The target is bacterial carbon monoxide dehydrogenase subunit G: MKIEGTHTLRARRERVFRALTDPAVLQRCLPGCERLEKTGENSYSTTMKTGVGSIKGVFTGIVRLEDVRPPEHYRIAVEGRGQPGFLKGAGDLDLEEQTDGTTLIRYAGDVQVGGTLASVGQRMIQGAAKMMATQFFTALEAEAQTQEGEAPPKHGFFRTALRWISGRLQQILQRLRRSKRHPQS

The starting design is a 67-residue minibinder: SLTPEQKELKEQYIETAELYAIDVDLMKDAAKKLSGEDREDIIKLGREVRREIVSIMKEIIEELENN

Predicted starting complex, target first:
């Protein structure tokens, strides 16, 4: 299953890349992440509490960074396992510094899901992945904008997800109302 | 009956509603690990935004049912 997207962060590429390779920052940017510990030069172990639909669980897993080219690129490989199933994925992140000092991030990868978790279907898994990516990059932007020793806003990724959901619902409602004023019969 | 565009919008609504449920579950779990002002802040956030979201969801359901 392919996952891809772009995000523009209002921070310089070097700050964004530094945040992307700091496990303490990453743990704060991942909703449900209870532990993220470095286990080698480019490897980490993690504990994630997450779910999709009615299926919830604790996943433990491994994250590896490959092909690391600071400050512009790395490949990430993940494997996770828990009671509801397993997740295995790999993808590339590419960072491009823009002329206005912002950073464009392009991500593209593949995710495989199995066990009971797979029963929710690919459409739902892709939706959840896109929402989590939005939460992650919004939180990462806040971290990359924060001066050392300064705390980022609390609960920012929950507020971001709720605003994303509200905005999408408002767009759906507006389009439904417009479609009824000009039905195609 | 629903037009093709309206069917697509219904599918997008179902997906978004399921993602909302995920976020709510994560917020509840985070609240259990917090205390004091931090716990109160996340609970307040949930109430304020969830009231808006539920209202919009009700309007969408009405539009889909009264096609």
């Amino acid at each position: 299953m392919k996952i891809e997207g772009t995000h523009t962060l209002r921070a310089r590429r070097e700050r964004v890349f530094r945040a992307l390779t700091d496990p303490a920052v990453l743990q704060r940017c991942l909703p449900g992440c209870e532990r993220l510990e470095k286990t080698g030069e480019n490897s980490y172990s993690t504990t994630m509490k997450t779910g999709v639909g009615s299926i919830k669980g604790v996943f433990t897993g491994i994250v590896r960074l490959e092909d690391v080219r600071p400050p512009e690129h790395y490949r990430i490989a993940v494997e996770g396992r828990g009671q509801p199933g397993f997740l295995k994925g790999a993808g590339d992140l590419d960072l491009e510094e823009q002329t206005d000092g912002t950073t464009l991030i392009r991500y593209a990868g593949d995710v495989q899901v199995g066990g009971t978790l797979a029963s929710v279907g690919q459409r739902m898994i892709q939706g959840a992945a896109k929402m989590m990516a939005t939460q992650f990059f919004t939180a990462l932007e806040a971290e990359a904008q924060t001066q050392e020793g300064e705390a980022p806003p609390k609960h920012g990724f929950f507020r971001t997800a709720l605003r994303w959901i509200s905005g999408r619902l408002q767009q759906i409602l507006q389009r439904l109302r417009r479609s009824k004023r000009h039905p195609q019969s | 009956s629903l037009t093709p565009e309206q069917k697509e919008l219904k599918e997008q609504y179902i997906e978004t509603a399921e993602l909302y449920a995920i976020d709510v579950d994560l917020m509840k779990d985070a609240a259990k690990k917090l205390s004091g002002e931090d716990r109160e802040d996340i609970i307040k956030l949930g109430r304020e935004v969830r009231r808006e979201i539920v209202s919009i969801m009700k309007e969408i359901i009405e539009e889909l049912e009264n096609n």

The site is mostly helical. Two binder helices lie against a target stretch whose nonpolar side chains, including F158, L162, I165, L169, I172, L173 and L176, are bordered by basic ones such as K154, R168, R175, R177 and K180. The binder's first helix also reaches target R123, M124 and V52. Residue numbers above 67 always belong to the target, and lower ones belong to the binder unless marked otherwise.

All structures and binding outcomes here are computed predictions, not laboratory measurements. Each step edits the parent sequence, meaning the best design so far, and is compared with it.

Step 1. I60, in the binder's second helix, rests against target L169, I172 and L173. What does I60→L do?

Prediction: The modelled interface deteriorates sharply, and the edit is dropped. No reliable bound arrangement emerges, so there are no new contacts to inspect. Leucine matches isoleucine in size and nonpolar character, which suggests that the position of the side chain's branch matters.

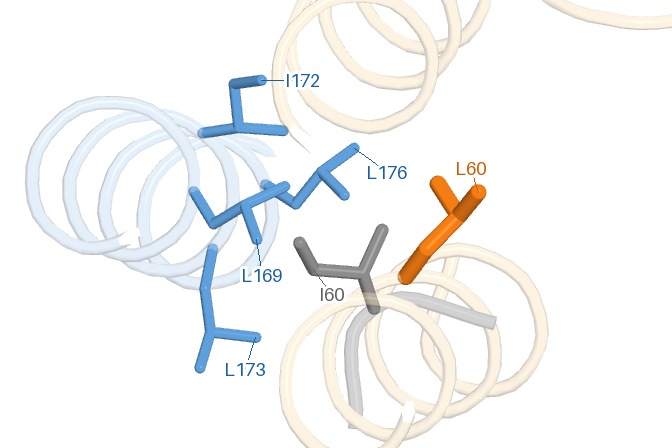
I60→L is overlaid on the parent pose near target L169, I172, L173 and L176, with the old side chain gray, the new one orange and target residues blue. Dashes in these pictures mark polar contacts in a single prediction; only those that persist from model to model count as bonds in the text.

Step 2. L9, in the first helix, touches I172, R175 and L176. How does L9→E fare?

Prediction: The calculation strongly disfavors it and cannot place the binder with confidence. Glutamate might pair with R175, but putting a charge against two nonpolar side chains probably costs more. L9 stays.

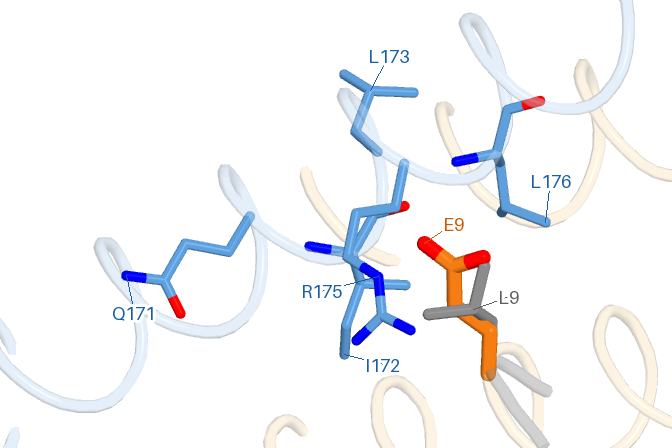
L9→E is overlaid on the parent pose beside target I172, R175 and L176.

Step 3. Q12 in the first helix contacts I172, while D38 in the second forms a salt bridge with K154. What follows from Q12→G with D38→L?

Prediction: The pair is predicted to diminish binding greatly, leaves no dependable pose, and is discarded. Glycine may loosen the helix, and leucine cannot form the salt bridge, but their effects cannot be separated.

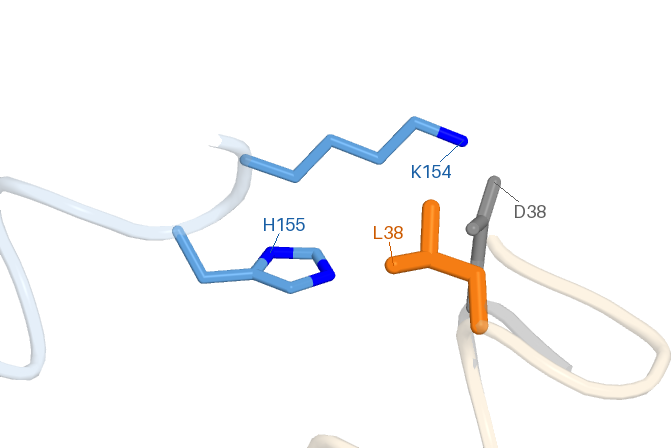
D38→L is overlaid on the parent pose near target K154 and H155.

Step 4. In the first helix, E15 forms a salt bridge with R123, and D23 hydrogen-bonds to Q135. What happens with E15→R and D23→N?

Prediction: Together they are predicted to be very harmful, and neither is kept. The binder's placement becomes uncertain. Repulsion between the new arginine and R123 is a plausible cause, though D23→N may contribute.

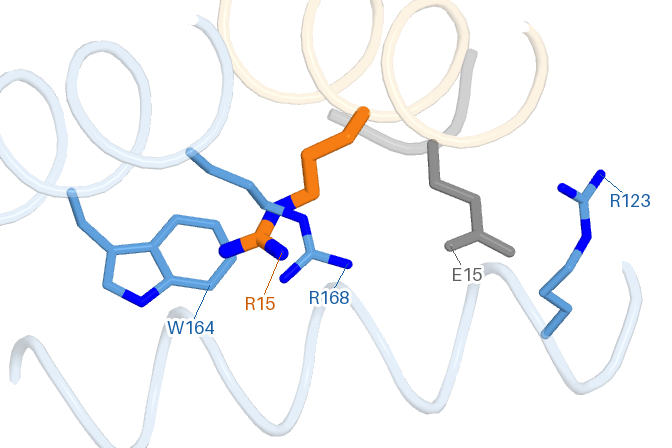
E15→R is overlaid on the parent pose with target R123, W164 and R168.

Step 5. I56, in the second helix, lies against L169 and Q170. What is the effect of I56→R?

Prediction: The modelled interface deteriorates severely, with no trustworthy pose, so I56 stays. A long, charged side chain probably suits the nonpolar surface around L169 poorly.

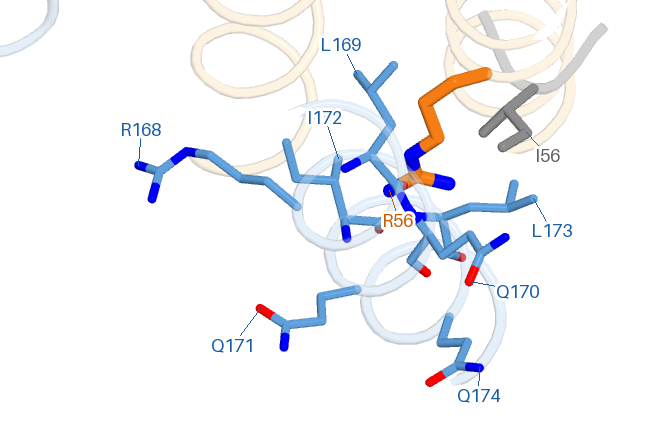
I56→R is overlaid on the parent pose near target L169, Q170 and L173.

Step 6. T16 in the first helix touches I165 and L169 and hydrogen-bonds to R168, while L45 in the second meets F158, R159 and L162. How do T16→E and L45→G fare together?

Prediction: The pair is predicted to be harmless but brings no clear gain, and the parent sequence stands. E16 forms a salt bridge with R168 and still touches L169. G45 gives up the leucine's packing and makes a backbone hydrogen bond to R159. A gain at one position may offset a loss at the other.

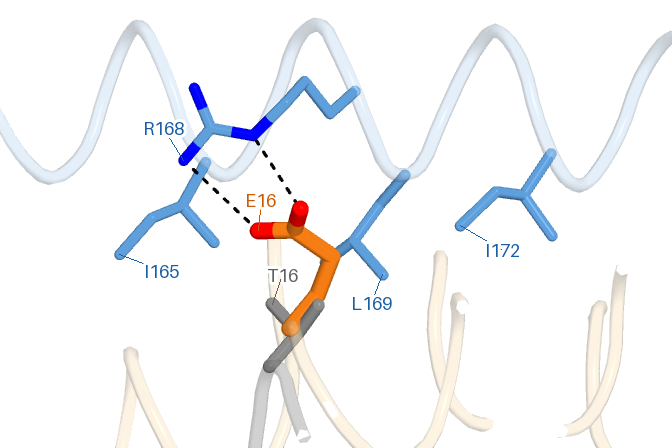
T16→E is shown with target I165, R168, L169 and I172.

Step 7. E18 in the first helix touches M124. In the second, I56 contacts L169 and Q170, E59 contacts L173, and E63 contacts L176. Both E59 and E63 form salt bridges with R177, and E63 also pairs with K180. What comes of combining E18→Y, I56→V, E59→A and E63→Y?

Prediction: The calculation disfavors the set, and it is dropped. The binder shifts, bringing Y18 against target V52, A128 and M131, V56 against L169 and L173, and Y63 against L176 and K180. A59 only grazes L176. Losing the salt bridges may explain the decline, but no single edit can be blamed.

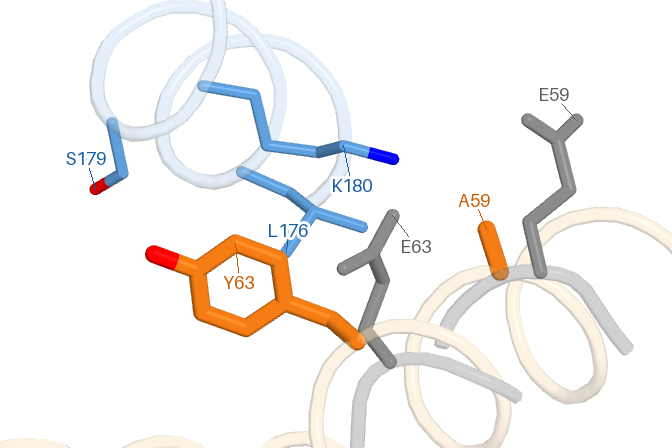
E63→Y and E59→A appear near target L176, S179 and K180, with the old binder overlaid on the new pose.

Step 8. Q12 sits against I172. What does Q12→E do alone?

Prediction: Modelled binding is essentially unchanged, and the edit is not adopted. E12 keeps the I172 contact and adds salt bridges with R168 and R175. Elsewhere, E18 loses M124 and L19 loses G127 and A128, which may cancel the benefit.

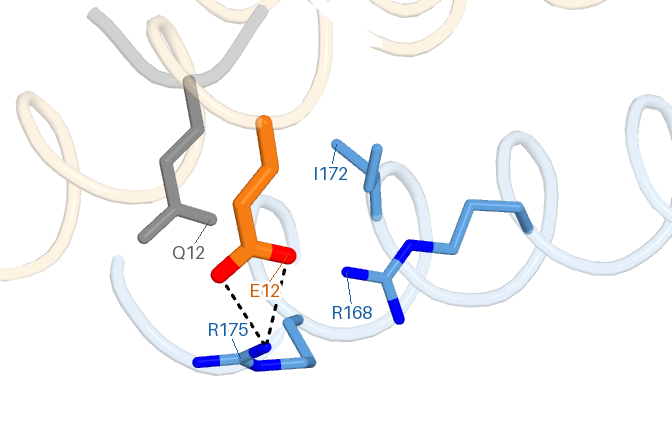
Q12→E is shown with target R168, I172 and R175.

Step 9. I60 fits among L169, I172 and L173. How does I60→M fare?

Prediction: It is predicted to diminish binding greatly, and no convincing pose is found. I60 stays. Like leucine, methionine lacks a branch at the beta carbon, next to the backbone, again suggesting that nonpolar character alone is insufficient here.

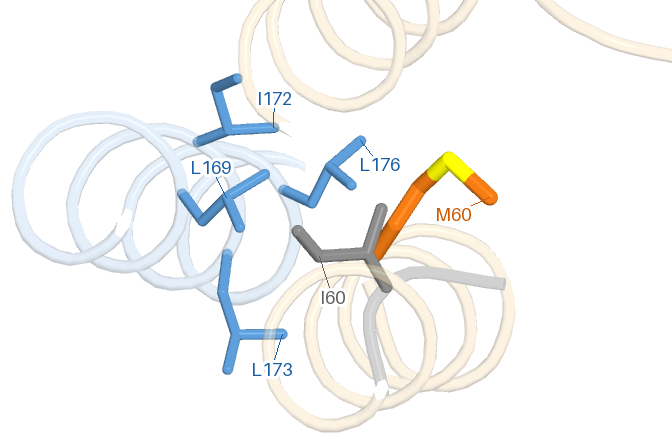
I60→M is overlaid on the parent pose among target L169, I172, L173 and L176.

Step 10. E11, in the first helix, only brushes R123. What follows from E11→I?

Prediction: The modelled interface improves, and I11 joins the parent sequence. It too hardly reaches R123, although E15 gains a contact with M124. The direct contacts do not explain the improvement.

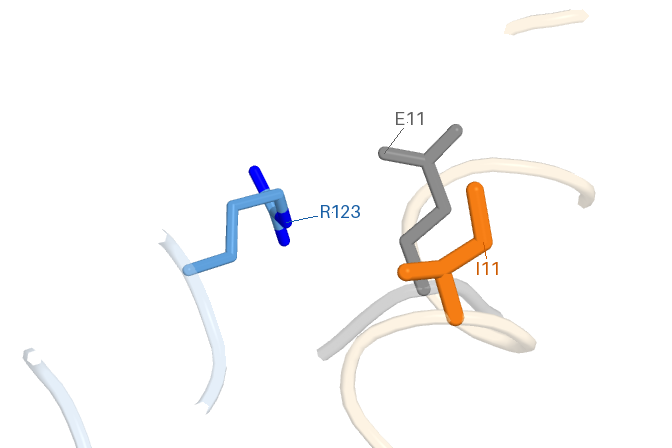
E11→I is shown beside target R123.

Step 11. In the first helix, Q12 touches I172, Y20 touches L162 and I165, and L26 touches target P31 and F158. V49 in the second meets L162. What happens with Q12→E, Y20→F, L26→M and V49→G?

Prediction: The combination is predicted to boost binding, and all four edits are carried forward. E12 keeps I172 and adds a salt bridge with R175. F20 retains L162 and I165, M26 lies against F158, and G49 scarcely reaches L162. Removing the tyrosine hydroxyl may suit that nonpolar patch, but credit belongs to the group, especially as Q12→E alone made little difference earlier.

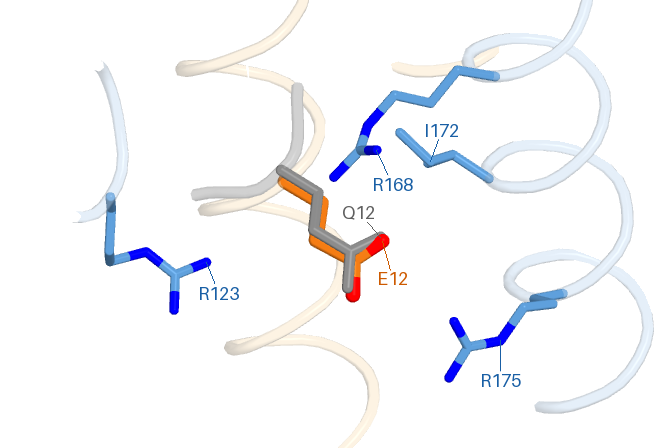
Q12→E is shown with target R123, R168, I172 and R175.

Step 12. M26 and M27 in the first helix both contact F158, and M27 also reaches L162. What do M26→F and M27→F do?

Prediction: The pair is strongly disfavored by the calculation, so both methionines stay. F27 keeps the same partners, but F26 leaves F158 for target P31 and T50. T16 loses I165, and F20 loses L162. Two rigid rings may fit less easily than flexible methionines, disturbing the neighboring packing.

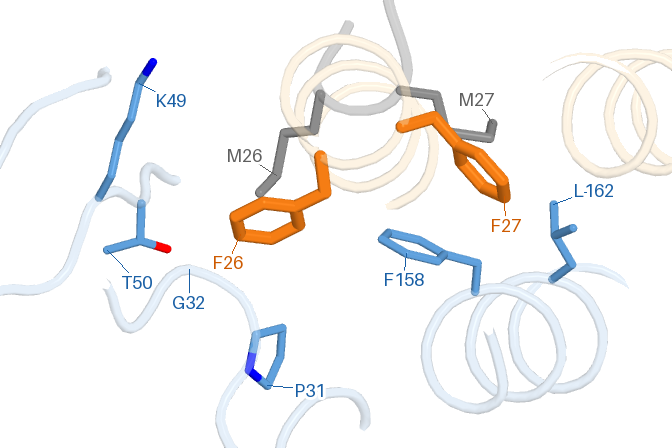
M26→F and M27→F are shown near target P31, T50, F158 and L162.

Step 13. D23 now makes only glancing contact with F158, A161, L162 and I165. What is the effect of D23→S?

Prediction: The edit is predicted to be harmful and is set aside. S23 settles against M131, while T16 loses its hydrogen bond to R168 and L19 loses M124. Aspartate may help position the first helix despite touching little itself.

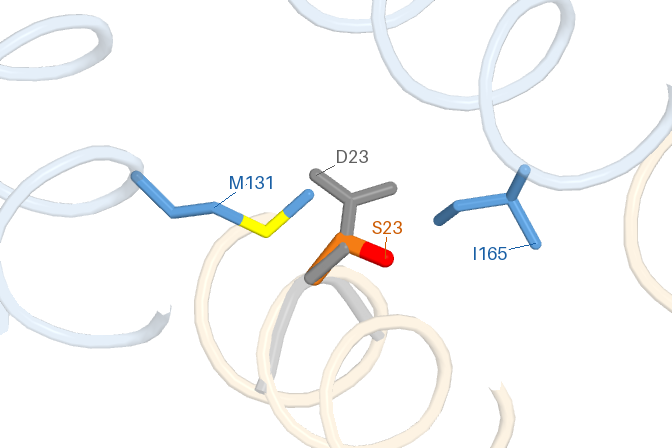
D23→S appears near target M131 and I165, with the old binder overlaid on the new pose.

Step 14. I42, in the second helix, rests on H155 and F158. How does I42→L fare?

Prediction: The swap is predicted to be harmless, with no clear advantage, and I42 stays. L42 touches the same residues, though F20 loses L162. This position seems less sensitive to branching than position 60.

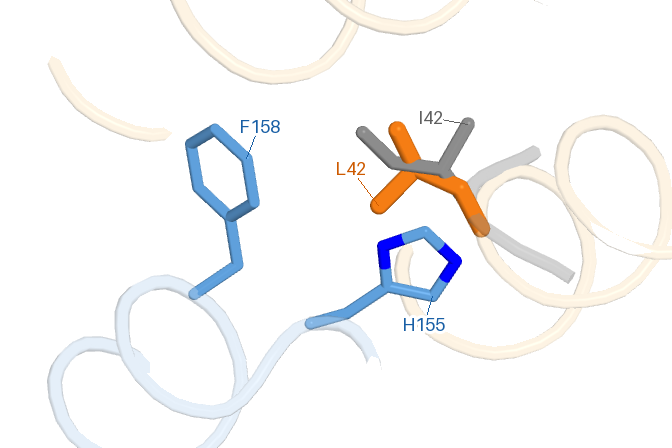
I42→L is shown with target H155 and F158.

Step 15. I60 still contacts L169, I172 and L173. What does I60→V do?

Prediction: The modelled interface holds about steady, and the parent sequence is retained. V60 keeps only L173, while I56 gains S166 and M57 regains L169. Valine shares isoleucine's beta branch, which may explain why it is tolerated where leucine and methionine were not, although those were tried in an earlier parent sequence.

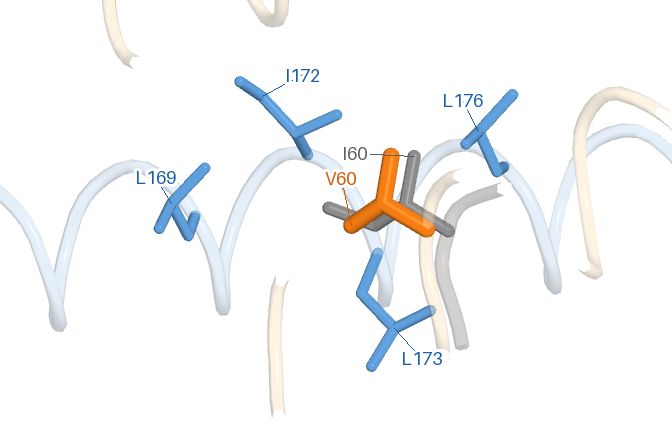
I60→V is shown among target L169, I172, L173 and L176.

Step 16. Binder I22 in the first helix lies against target V52 and G53, while binder E52 in the second just brushes S166. What comes of I22→G with E52→K?

Prediction: The calculation favors the pair, and both edits are kept. G22 only grazes target G53, K52 remains at the fringe of S166, and I56 gains contact with S166. Less bulk at position 22 might let the helices settle, but the contacts give no clear explanation, and neither edit is tested alone.

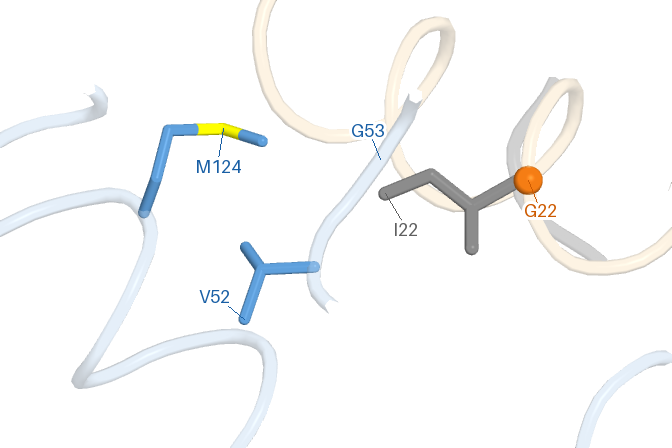
I22→G is shown with target V52, G53 and M124.

The best design overall comes from step 16 and carries E11→I, Q12→E, Y20→F, I22→G, L26→M, V49→G and E52→K. Its interface is confidently modelled and is predicted to be far better than the starting one.

Its sequence is: SLTPEQKELKIEYIETAELFAGDVDMMKDAAKKLSGEDREDIIKLGREGRRKIVSIMKEIIEELENN

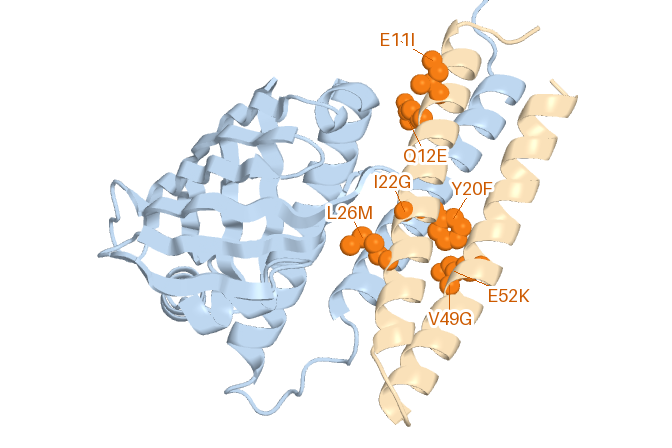
The whole final complex shows the target in pale blue and the binder in pale orange, with side chains that differ from the start as orange spheres.

For this target, the predictions favor a nonpolar binder face along the stretch from F158 to L176. M26, M27, I42 and L45 surround F158, F20 and I53 cover L162 and I165, and L9, Y13, I56 and I60 cover L169 through L176. L19 reaches the patch around M124. Position 60 appears to need a beta-branched side chain, isoleucine or valine, whereas position 42 accepts isoleucine or leucine.

Around that face, the favored design sets acidic residues opposite the target's basic ones: E8 and E15 with R123, E12 with R175, D25 and D29 with target K56, D38 with K154, E59 with R177, and E63 with R177 and K180. Extra salt bridges do not guarantee a gain. Aspartate is preferred to serine at 23 and isoleucine to glutamate at 11, while positions 22 and 49 accept glycine in the combinations tried.

The predictions argue against charge at positions 9 and 56, leucine or methionine at 60, and paired phenylalanines at 26 and 27. They also disfavor removing the acids at 15, 38, 59 and 63, though that evidence comes only from combined edits.